# Designing an antibody against a PemK/MazF family toxin

The target is a bacterial PemK/MazF family toxin from a type II toxin-antitoxin system.

Target sequence: MIRGDIYRIAKPPGDDPKKFRYFVVVSRDALIRSKFSTVICAPIYTMHDGLSTQVAVDVEEGLKHHSSIHCDALMSIPKHNLTHYVGHLPPEKMQSLNRALANALDIYADELKGS

The binder is an antibody Fv, numbered sequentially along each chain rather than by an antibody convention.

Starting design: VH: EVQLQESGPSLVKPSQTLSLTCSVTGDSVSSNGWSWIRKFPGNKLEYMGYIDNKGTTGYHPSLKSRISITRDTSKNQYYLQLNSVTTEDTATYYCASYDFEVWGAGTTVTVSS VL: DIVLTQSPATLSVTPGDSVSLSCRASQSVQVYLHWYQQKSHESPRLLIKYIFHSLSGIPSRFSGSGSGTDFTLSINSVETEDFGMYFCQQVYSLPYTFGGGTKLEIK

This is the structural model for those sequences.
């Protein structure tokens, strides 16, 4: 597991068993390598709103459909649930992801330096 | 199961255009990205370029002036066109999926007068 | 272009030996490093993506390690079907480039 990996998770009981939820791992590498039981992920949906907090992904990244990463909907997921590796973000998409995360959390480099 | 098969001439004269076809089965050519790679005598591999699922292309800078990668969704094929070939273009040419998980068997092209 | 240097050029071993194949990049490629096997008269076979991710059907004796500029493919207890060429590839920036290869051969 590394930052930028995409995993799929089967939907909860009662849902269509062929349907999956997709997530990109966004936690720092030190947390990923640690004994901490969870990681921060951004969900991937087929919906696009054109927001600066969303990053387009497609079949080249391991998705079946044109999709987007939704950085406004970050969630904590147990590492043991992230077992079905799907793909990994290319370098340009990692840069877009980092900008989208900063925008979603209202974080700018100058603010970090001034704190 | 996705399968790729290269086809085209085995011999091309210098200064001519090399044209290769990759036939895709088990997937739509428009639902994925695809690449061309070649292997020179002496086991040197070179990534030539790609076409993505939107039809956008990217090429090796040394080939940019003479390479074209295109696709035809009705035939479920994608193509390599390499203009103004020289003997240095003699290689085995492979088609492959964009993620490099599926490769064709390769086709050997000799550039000779 | 990012140059990938593989060493050694040839590695002669007896089945059952454990080996390490080296790939060094001329600049950081972060995690964007793949490993391939190619046997005579076959197309390249992708073994490992992004340093660590083995493809389905790849024997567990194959593993990848490293980061940034220095990468290693390890084969624990080499089997007779493992002999052939091994290539690394960077997919960090265009043009994507391959290493010169390591030939794994029987001693």
């Amino acid at each position: 597991m590394i930052r930028g990996d995409i995993y799929r998770i089967a939907k909860p009981p009662g849902d269509d068993p062929k349907k999956f939820r997709y997530f990109v791992v966004v936690s720092r590498d030190a947390l990923i390598r640690s004994k901490f039981s969870t990681v921060i992920c951004a969900p991937i949906y087929t919906m696009h709103d054109g927001l600066s907090t969303q990053v387009a992904v497609d079949v080249e990244e391991g998705l079946k459909h044109h999709s987007s990463i939704h950085c406004d909907a970050l969630m904590s997921i147990p590492k043991h649930n992230l077992t079905h590796y799907v793909g990994h973000l290319p370098p340009e998409k990692m840069q877009s992801l980092n900008r989208a995360l900063a925008n979603a959390l209202d974080i700018y480099a100058d603010e970090l330096k001034g704190s | 199961e996705v399968q790729l098969q290269e086809s085209g001439p085995s011999l091309v004269k210098p200064s001519q255009t090399l044209s290769l076809t990759c036939s895709v089965t088990g997937d739509s050519v428009s639902s994925n990205g695809w690449s061309w790679i070649r292997k020179f005598p002496g086991n040197k591999l070179e990534y030539m370029g790609y076409i993505d699922n939107k039809g956008t292309t990217g090429y090796h800078p040394s080939l940019k002036s003479r390479i074209s990668i295109t696709r035809d969704t009705s035939k479920n094929q994608y193509y390599l066109q390499l203009n103004s070939v020289t003997t240095e273009d003699t290689a085995t040419y492979y088609c492959a999926s964009y993620d490099f998980e599926v490769w064709g068997a390769g086709t050997t092209v000799t550039v000779s007068s | 272009d990012i140059v990938l240097t593989q060493s050694p050029a040839t590695l002669s071993v007896t089945p059952g030996d454990s080996v390490s194949l080296s790939c060094r990049a001329s600049q950081s490629v972060q995690v964007y490093l793949h490993w391939y096997q190619q046997k005579s008269h076959e197309s390249p076979r992708l073994l490992i993506k992004y340093i660590f991710h083995s493809l389905s059907g790849i024997p567990s004796r194959f593993s990848g390690s490293g980061s940034g500029t220095d990468f290693t493919l390890s084969i624990n207890s080499v089997e007779t079907e493992d002999f052939g060429m091994y290539f690394c590839q960077q997919v960090y920036s265009l043009p994507y480039t391959f290493g010169g290869g390591t030939k794994l051969e029987i001693k």

The site includes the target's N-terminal region (M1, I2, D5), a stretch from Y85 to P91, and an acidic patch where D58 and E60 flank V59. The light chain faces the first two regions and the heavy chain faces the third. Every structure and binding outcome here comes from computation, not experiment.

## 1. What do light-chain Y32N, F52Y and Y92Q do?

Light-chain Y32, in CDR-L1, rests against target H88, P90 and P91 and hydrogen-bonds to the L89 backbone. F52, in CDR-L2, contacts target I2, while Y92, in CDR-L3, meets P91.

The variant is a far poorer predicted binder than the starting design and cannot be placed reliably. Losing two rings that suit the target's prolines may be responsible, but no replacement is isolated.

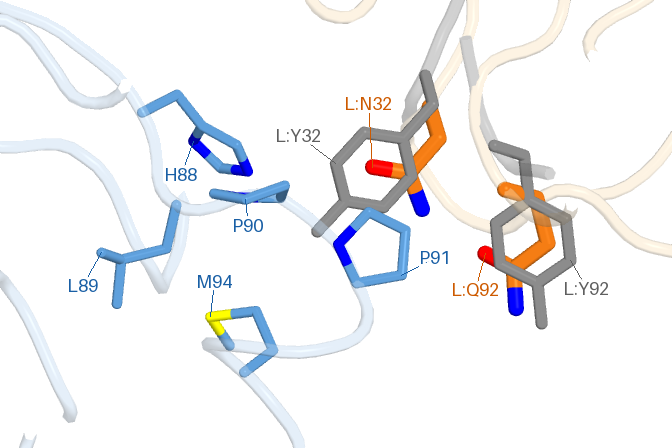
Light-chain Y32N and Y92Q near target H88 to P91, with old side chains gray, new ones orange and target residues blue. The close-ups each come from a single predicted structure, whose polar contacts are dashed; only those that persist from model to model count as bonds in the text.

## 2. How does heavy-chain D52E fare?

Heavy-chain D52, in CDR-H2, sits near target E60, another negative charge.

The modelled interface improves, and this variant becomes the running best. E52 lies against E60, which heavy-chain N53 now also contacts, although light-chain V31 loses target H88. The charge is unchanged, so the longer side chain probably helps through fit.

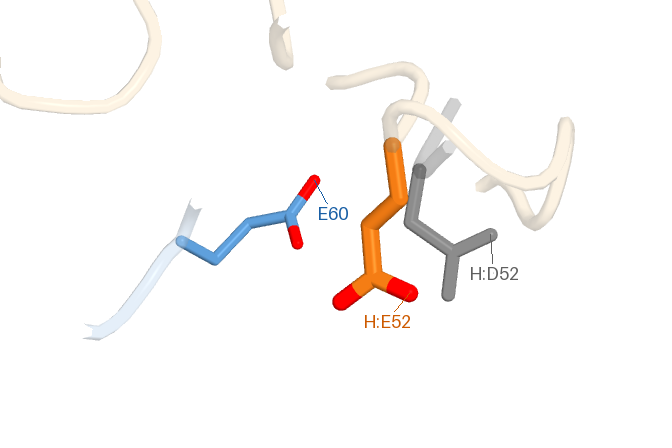
Heavy-chain D52E beside target E60.

## 3. What follows from heavy-chain S31Y and N53D?

Heavy-chain S31, in CDR-H1, grazes target V59. N53, in CDR-H2, contacts V59 and E60 and shares a backbone hydrogen bond with E60.

The pair is predicted to be very harmful, leaving no trustworthy complex. Tyrosine may crowd the interface, and aspartate may repel the acidic patch.

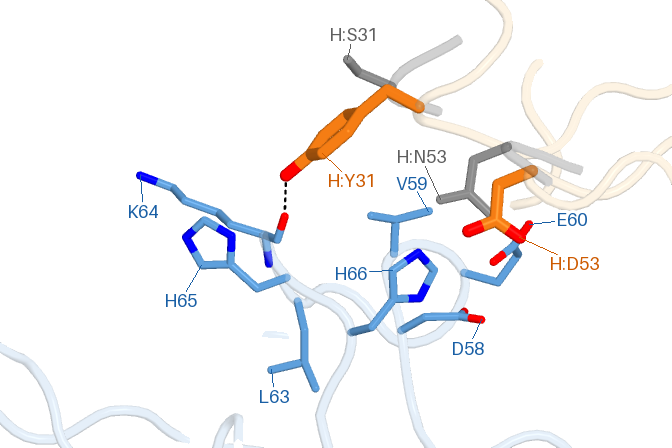
Heavy-chain N53D and S31Y near target D58, V59, E60 and H66.

## 4. What happens with light-chain Y32D and Y50S?

Light-chain Y32 covers target H88, P90 and P91, and Y50, in CDR-L2, also leans on H88.

The modelled interface deteriorates sharply, and the binding position becomes uncertain. Removing both rings plausibly leaves H88 poorly covered.

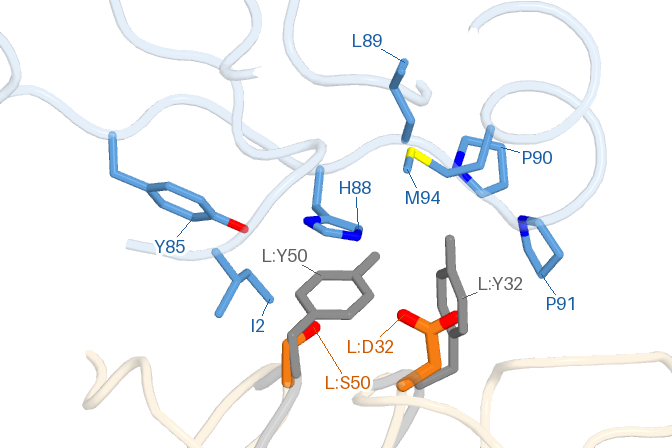
Light-chain Y32D and Y50S, overlaid on the earlier design's pose, near target H88 to P91.

## 5. How do heavy-chain N53K and Y98R fare with light-chain H53Y?

Heavy-chain N53 touches target V59 and E60, and Y98, in CDR-H3, lies against E60. Light-chain H53, in CDR-L2, hydrogen-bonds to target D5 and contacts Y85.

This is a much poorer predicted binder, with no dependable placement. Added positive charge near the acidic patch is evidently no guarantee, though the blame cannot be divided among the replacements.

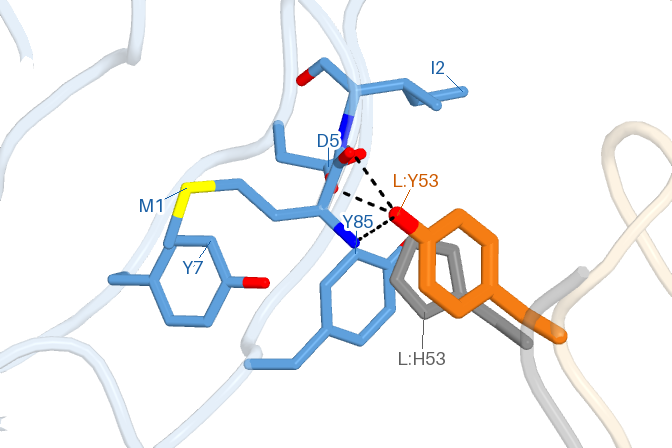
Light-chain H53Y among target M1, I2, D5, Y7 and Y85.

## 6. What does heavy-chain N53M change?

Heavy-chain N53 has contacts with target V59 and E60, including the backbone hydrogen bond.

Methionine is predicted to be harmful. It keeps V59 but loses E60, suggesting that a nonpolar side chain serves only part of this mixed surface.

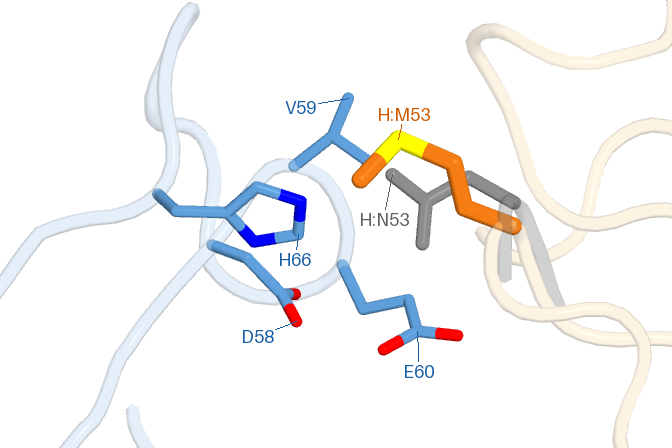
Heavy-chain N53M near target D58, V59, E60 and H66.

## 7. What comes of heavy-chain Y98K with light-chain Y32F and Y92F?

Heavy-chain Y98 meets target E60. Light-chain Y32 and Y92 both touch target P91, and Y32 hydrogen-bonds to the L89 backbone.

The modelled interface deteriorates badly, and no credible arrangement emerges. Phenylalanine keeps the ring but lacks the hydroxyl that probably makes the L89 bond. Losing the heavy-chain ring could matter too.

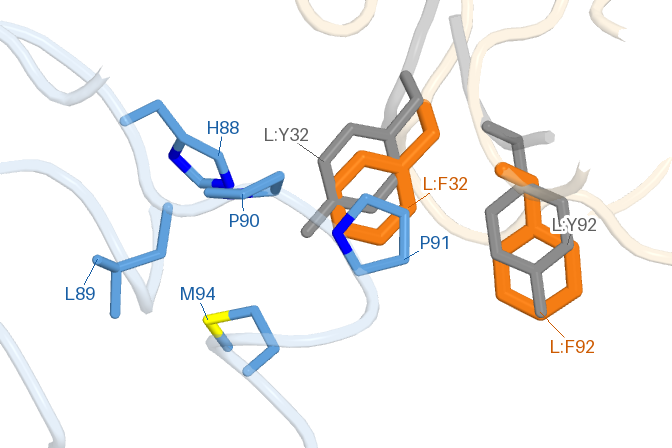
Light-chain Y32F and Y92F near target H88 to P91 and M94.

## 8. What does heavy-chain N53D do alone?

Heavy-chain N53 presents a neutral amide beside target V59 and E60.

The variant is a poorer predicted binder. D53 still touches V59 but sits near target D58 and E60, which likely repel it, and heavy-chain E52 no longer rests against E60. The larger drop in variant 3 suggests that S31Y added harm there.

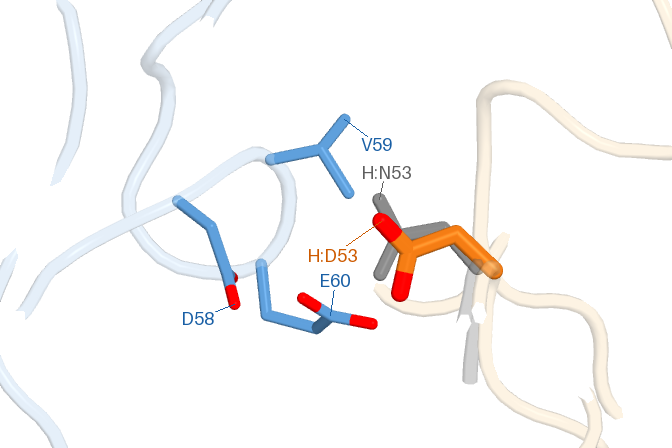
Heavy-chain N53D beside target D58, V59 and E60.

## 9. How does heavy-chain N53K combine with light-chain F52I?

Heavy-chain N53 contacts target V59 and E60, while light-chain F52 touches target I2.

The pair is predicted to be harmless but no real help, so it is not kept. K53 only brushes V59 and forms no salt bridge, and heavy-chain E52 stops resting against E60. Light-chain I52 reaches target M1 as well as I2, so gains and losses may cancel.

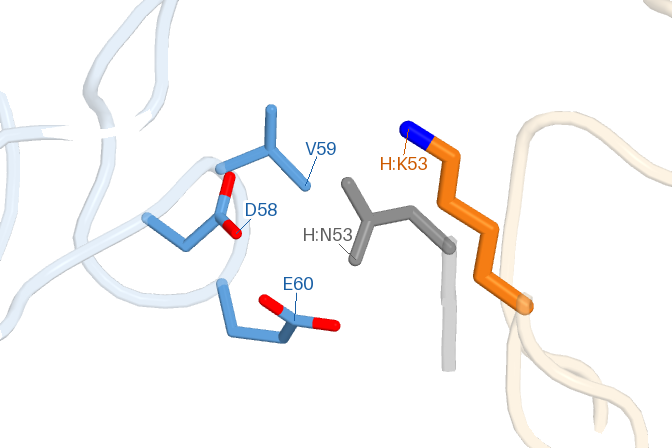
Heavy-chain N53K beside target D58, V59 and E60.

## 10. What results from heavy-chain N53R and D99N?

Heavy-chain N53 again starts against target V59 and E60. D99, in CDR-H3, has no lasting target contact.

This variant is a better predicted binder and becomes the running best. R53 keeps V59 and the backbone hydrogen bond with E60, while adding contact and a salt bridge with target D58. Arginine's reach and broad charged tip may achieve what lysine does not. N99 makes no lasting contact, but removing a negative charge could also contribute.

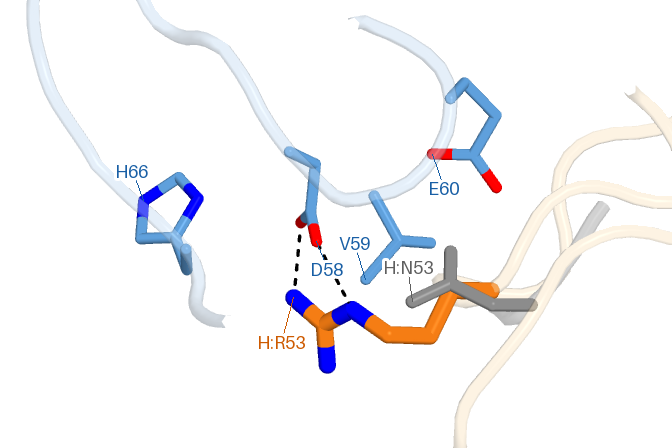
Heavy-chain N53R near target D58, V59, E60 and H66.

## 11. What is the effect of light-chain I51V?

Light-chain I51, in CDR-L2, makes no consistent contact with the target.

The modelled interface is essentially unchanged, and the running best stays. V51 is also out of contact, which probably explains the indifference.

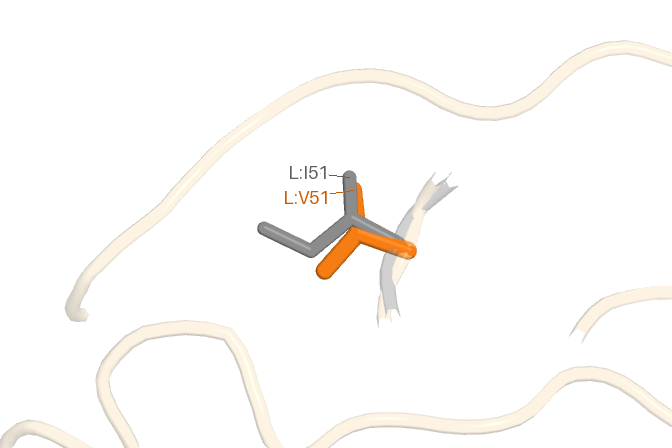
Light-chain I51V, with no target residue near enough to be drawn.

## 12. How does light-chain Y32K fare?

Light-chain Y32 spans target H88, P90 and P91 and bonds to the L89 backbone.

Lysine is predicted to be severely harmful, and the antibody has no reliable position. This single replacement isolates Y32's importance: a flexible, charged chain probably cannot reproduce its flat surface and hydrogen bond.

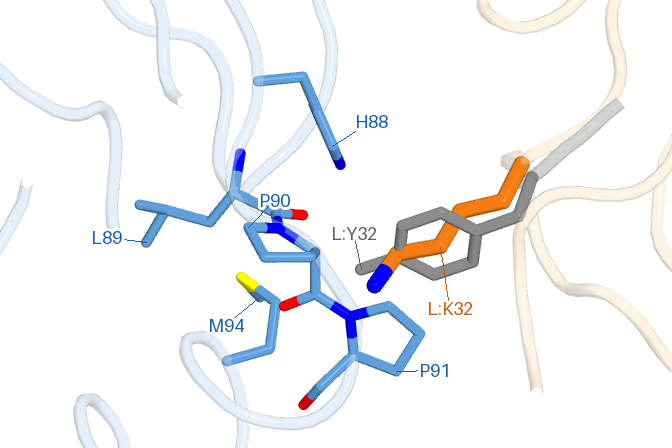
Light-chain Y32K, overlaid on the earlier design's pose, near target H88 to P91 and M94.

## 13. What happens with heavy-chain R53T?

Heavy-chain R53 contacts target D58 and V59, with a salt bridge to D58 and a backbone hydrogen bond with E60.

The modelled interface deteriorates. T53 keeps the backbone bond and adds contact and another hydrogen bond with E60, but loses D58 and V59. Engaging E60 alone apparently does not compensate.

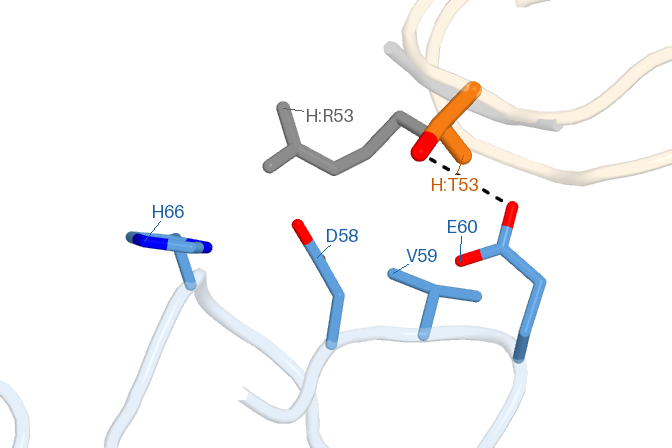
Heavy-chain R53T near target D58, V59, E60 and H66.

## 14. What do light-chain I51V, F52I and S54I do?

Of these CDR-L2 residues, only F52 steadily touches the target, at I2.

The combination is predicted to be helpful and becomes the running best. I52 contacts both target M1 and I2, a reasonable nonpolar match, while V51 and I54 make no lasting contact. Since I51V alone made little difference, F52I is a plausible contributor, but its effect is not separated from that of S54I.

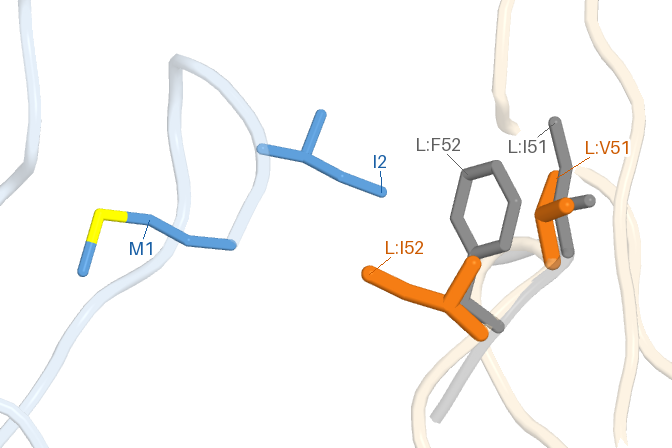
Light-chain F52I and I51V with target M1 and I2.

## 15. What does heavy-chain Y98R change?

Heavy-chain Y98 sets its ring against target E60.

The variant is a poorer predicted binder and is dropped. R98 forms a salt bridge with E60, but heavy-chain E52 loses E60 and R53 fits less closely against target D58. The new bridge seems to cost more in neighboring contacts than it gains.

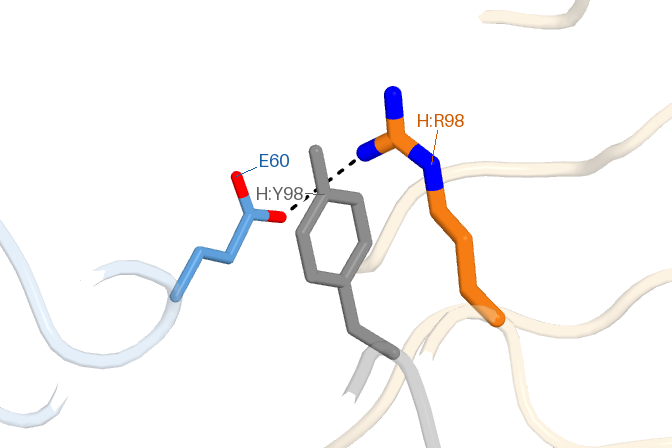
Heavy-chain Y98R beside target E60.

## What the target wants from a binder

The best design overall is variant 14, carrying heavy-chain D52E, N53R and D99N with light-chain I51V, F52I and S54I. It is a far better predicted binder than the starting design, and its interface is modelled with confidence.

Final design: VH: EVQLQESGPSLVKPSQTLSLTCSVTGDSVSSNGWSWIRKFPGNKLEYMGYIERKGTTGYHPSLKSRISITRDTSKNQYYLQLNSVTTEDTATYYCASYNFEVWGAGTTVTVSS VL: DIVLTQSPATLSVTPGDSVSLSCRASQSVQVYLHWYQQKSHESPRLLIKYVIHILSGIPSRFSGSGSGTDFTLSINSVETEDFGMYFCQQVYSLPYTFGGGTKLEIK

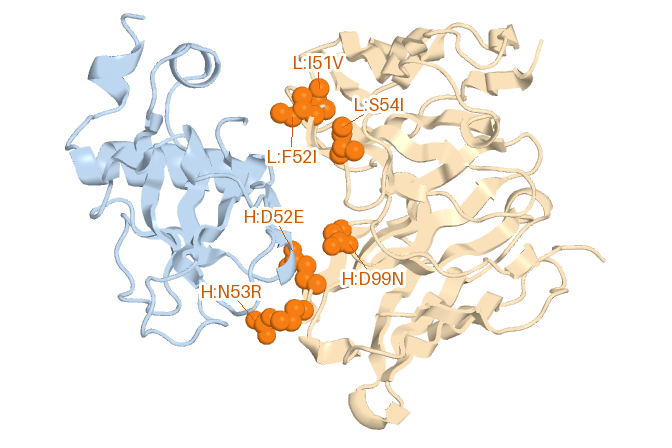
The final complex, with the target pale blue, the binder pale orange and side chains that differ from the start as orange spheres.

On the light chain, the predictions favor tyrosine at position 32, covering target H88, P90 and P91 and hydrogen-bonding to the L89 backbone. Every variant replacing it fares far worse. Y50 and Y92 flank it, and H53 bonds to target D5, though none of these is tested alone. Nonpolar V31 and I52 suit target I2, with I52 also reaching M1.

On the heavy chain, the predictions favor glutamate over aspartate at 52 and tyrosine over arginine at 98, both against target E60. At 53 they favor arginine, which engages D58, V59 and E60 together. They argue against aspartate, methionine or threonine there, and against adding a salt bridge at the expense of neighboring contacts.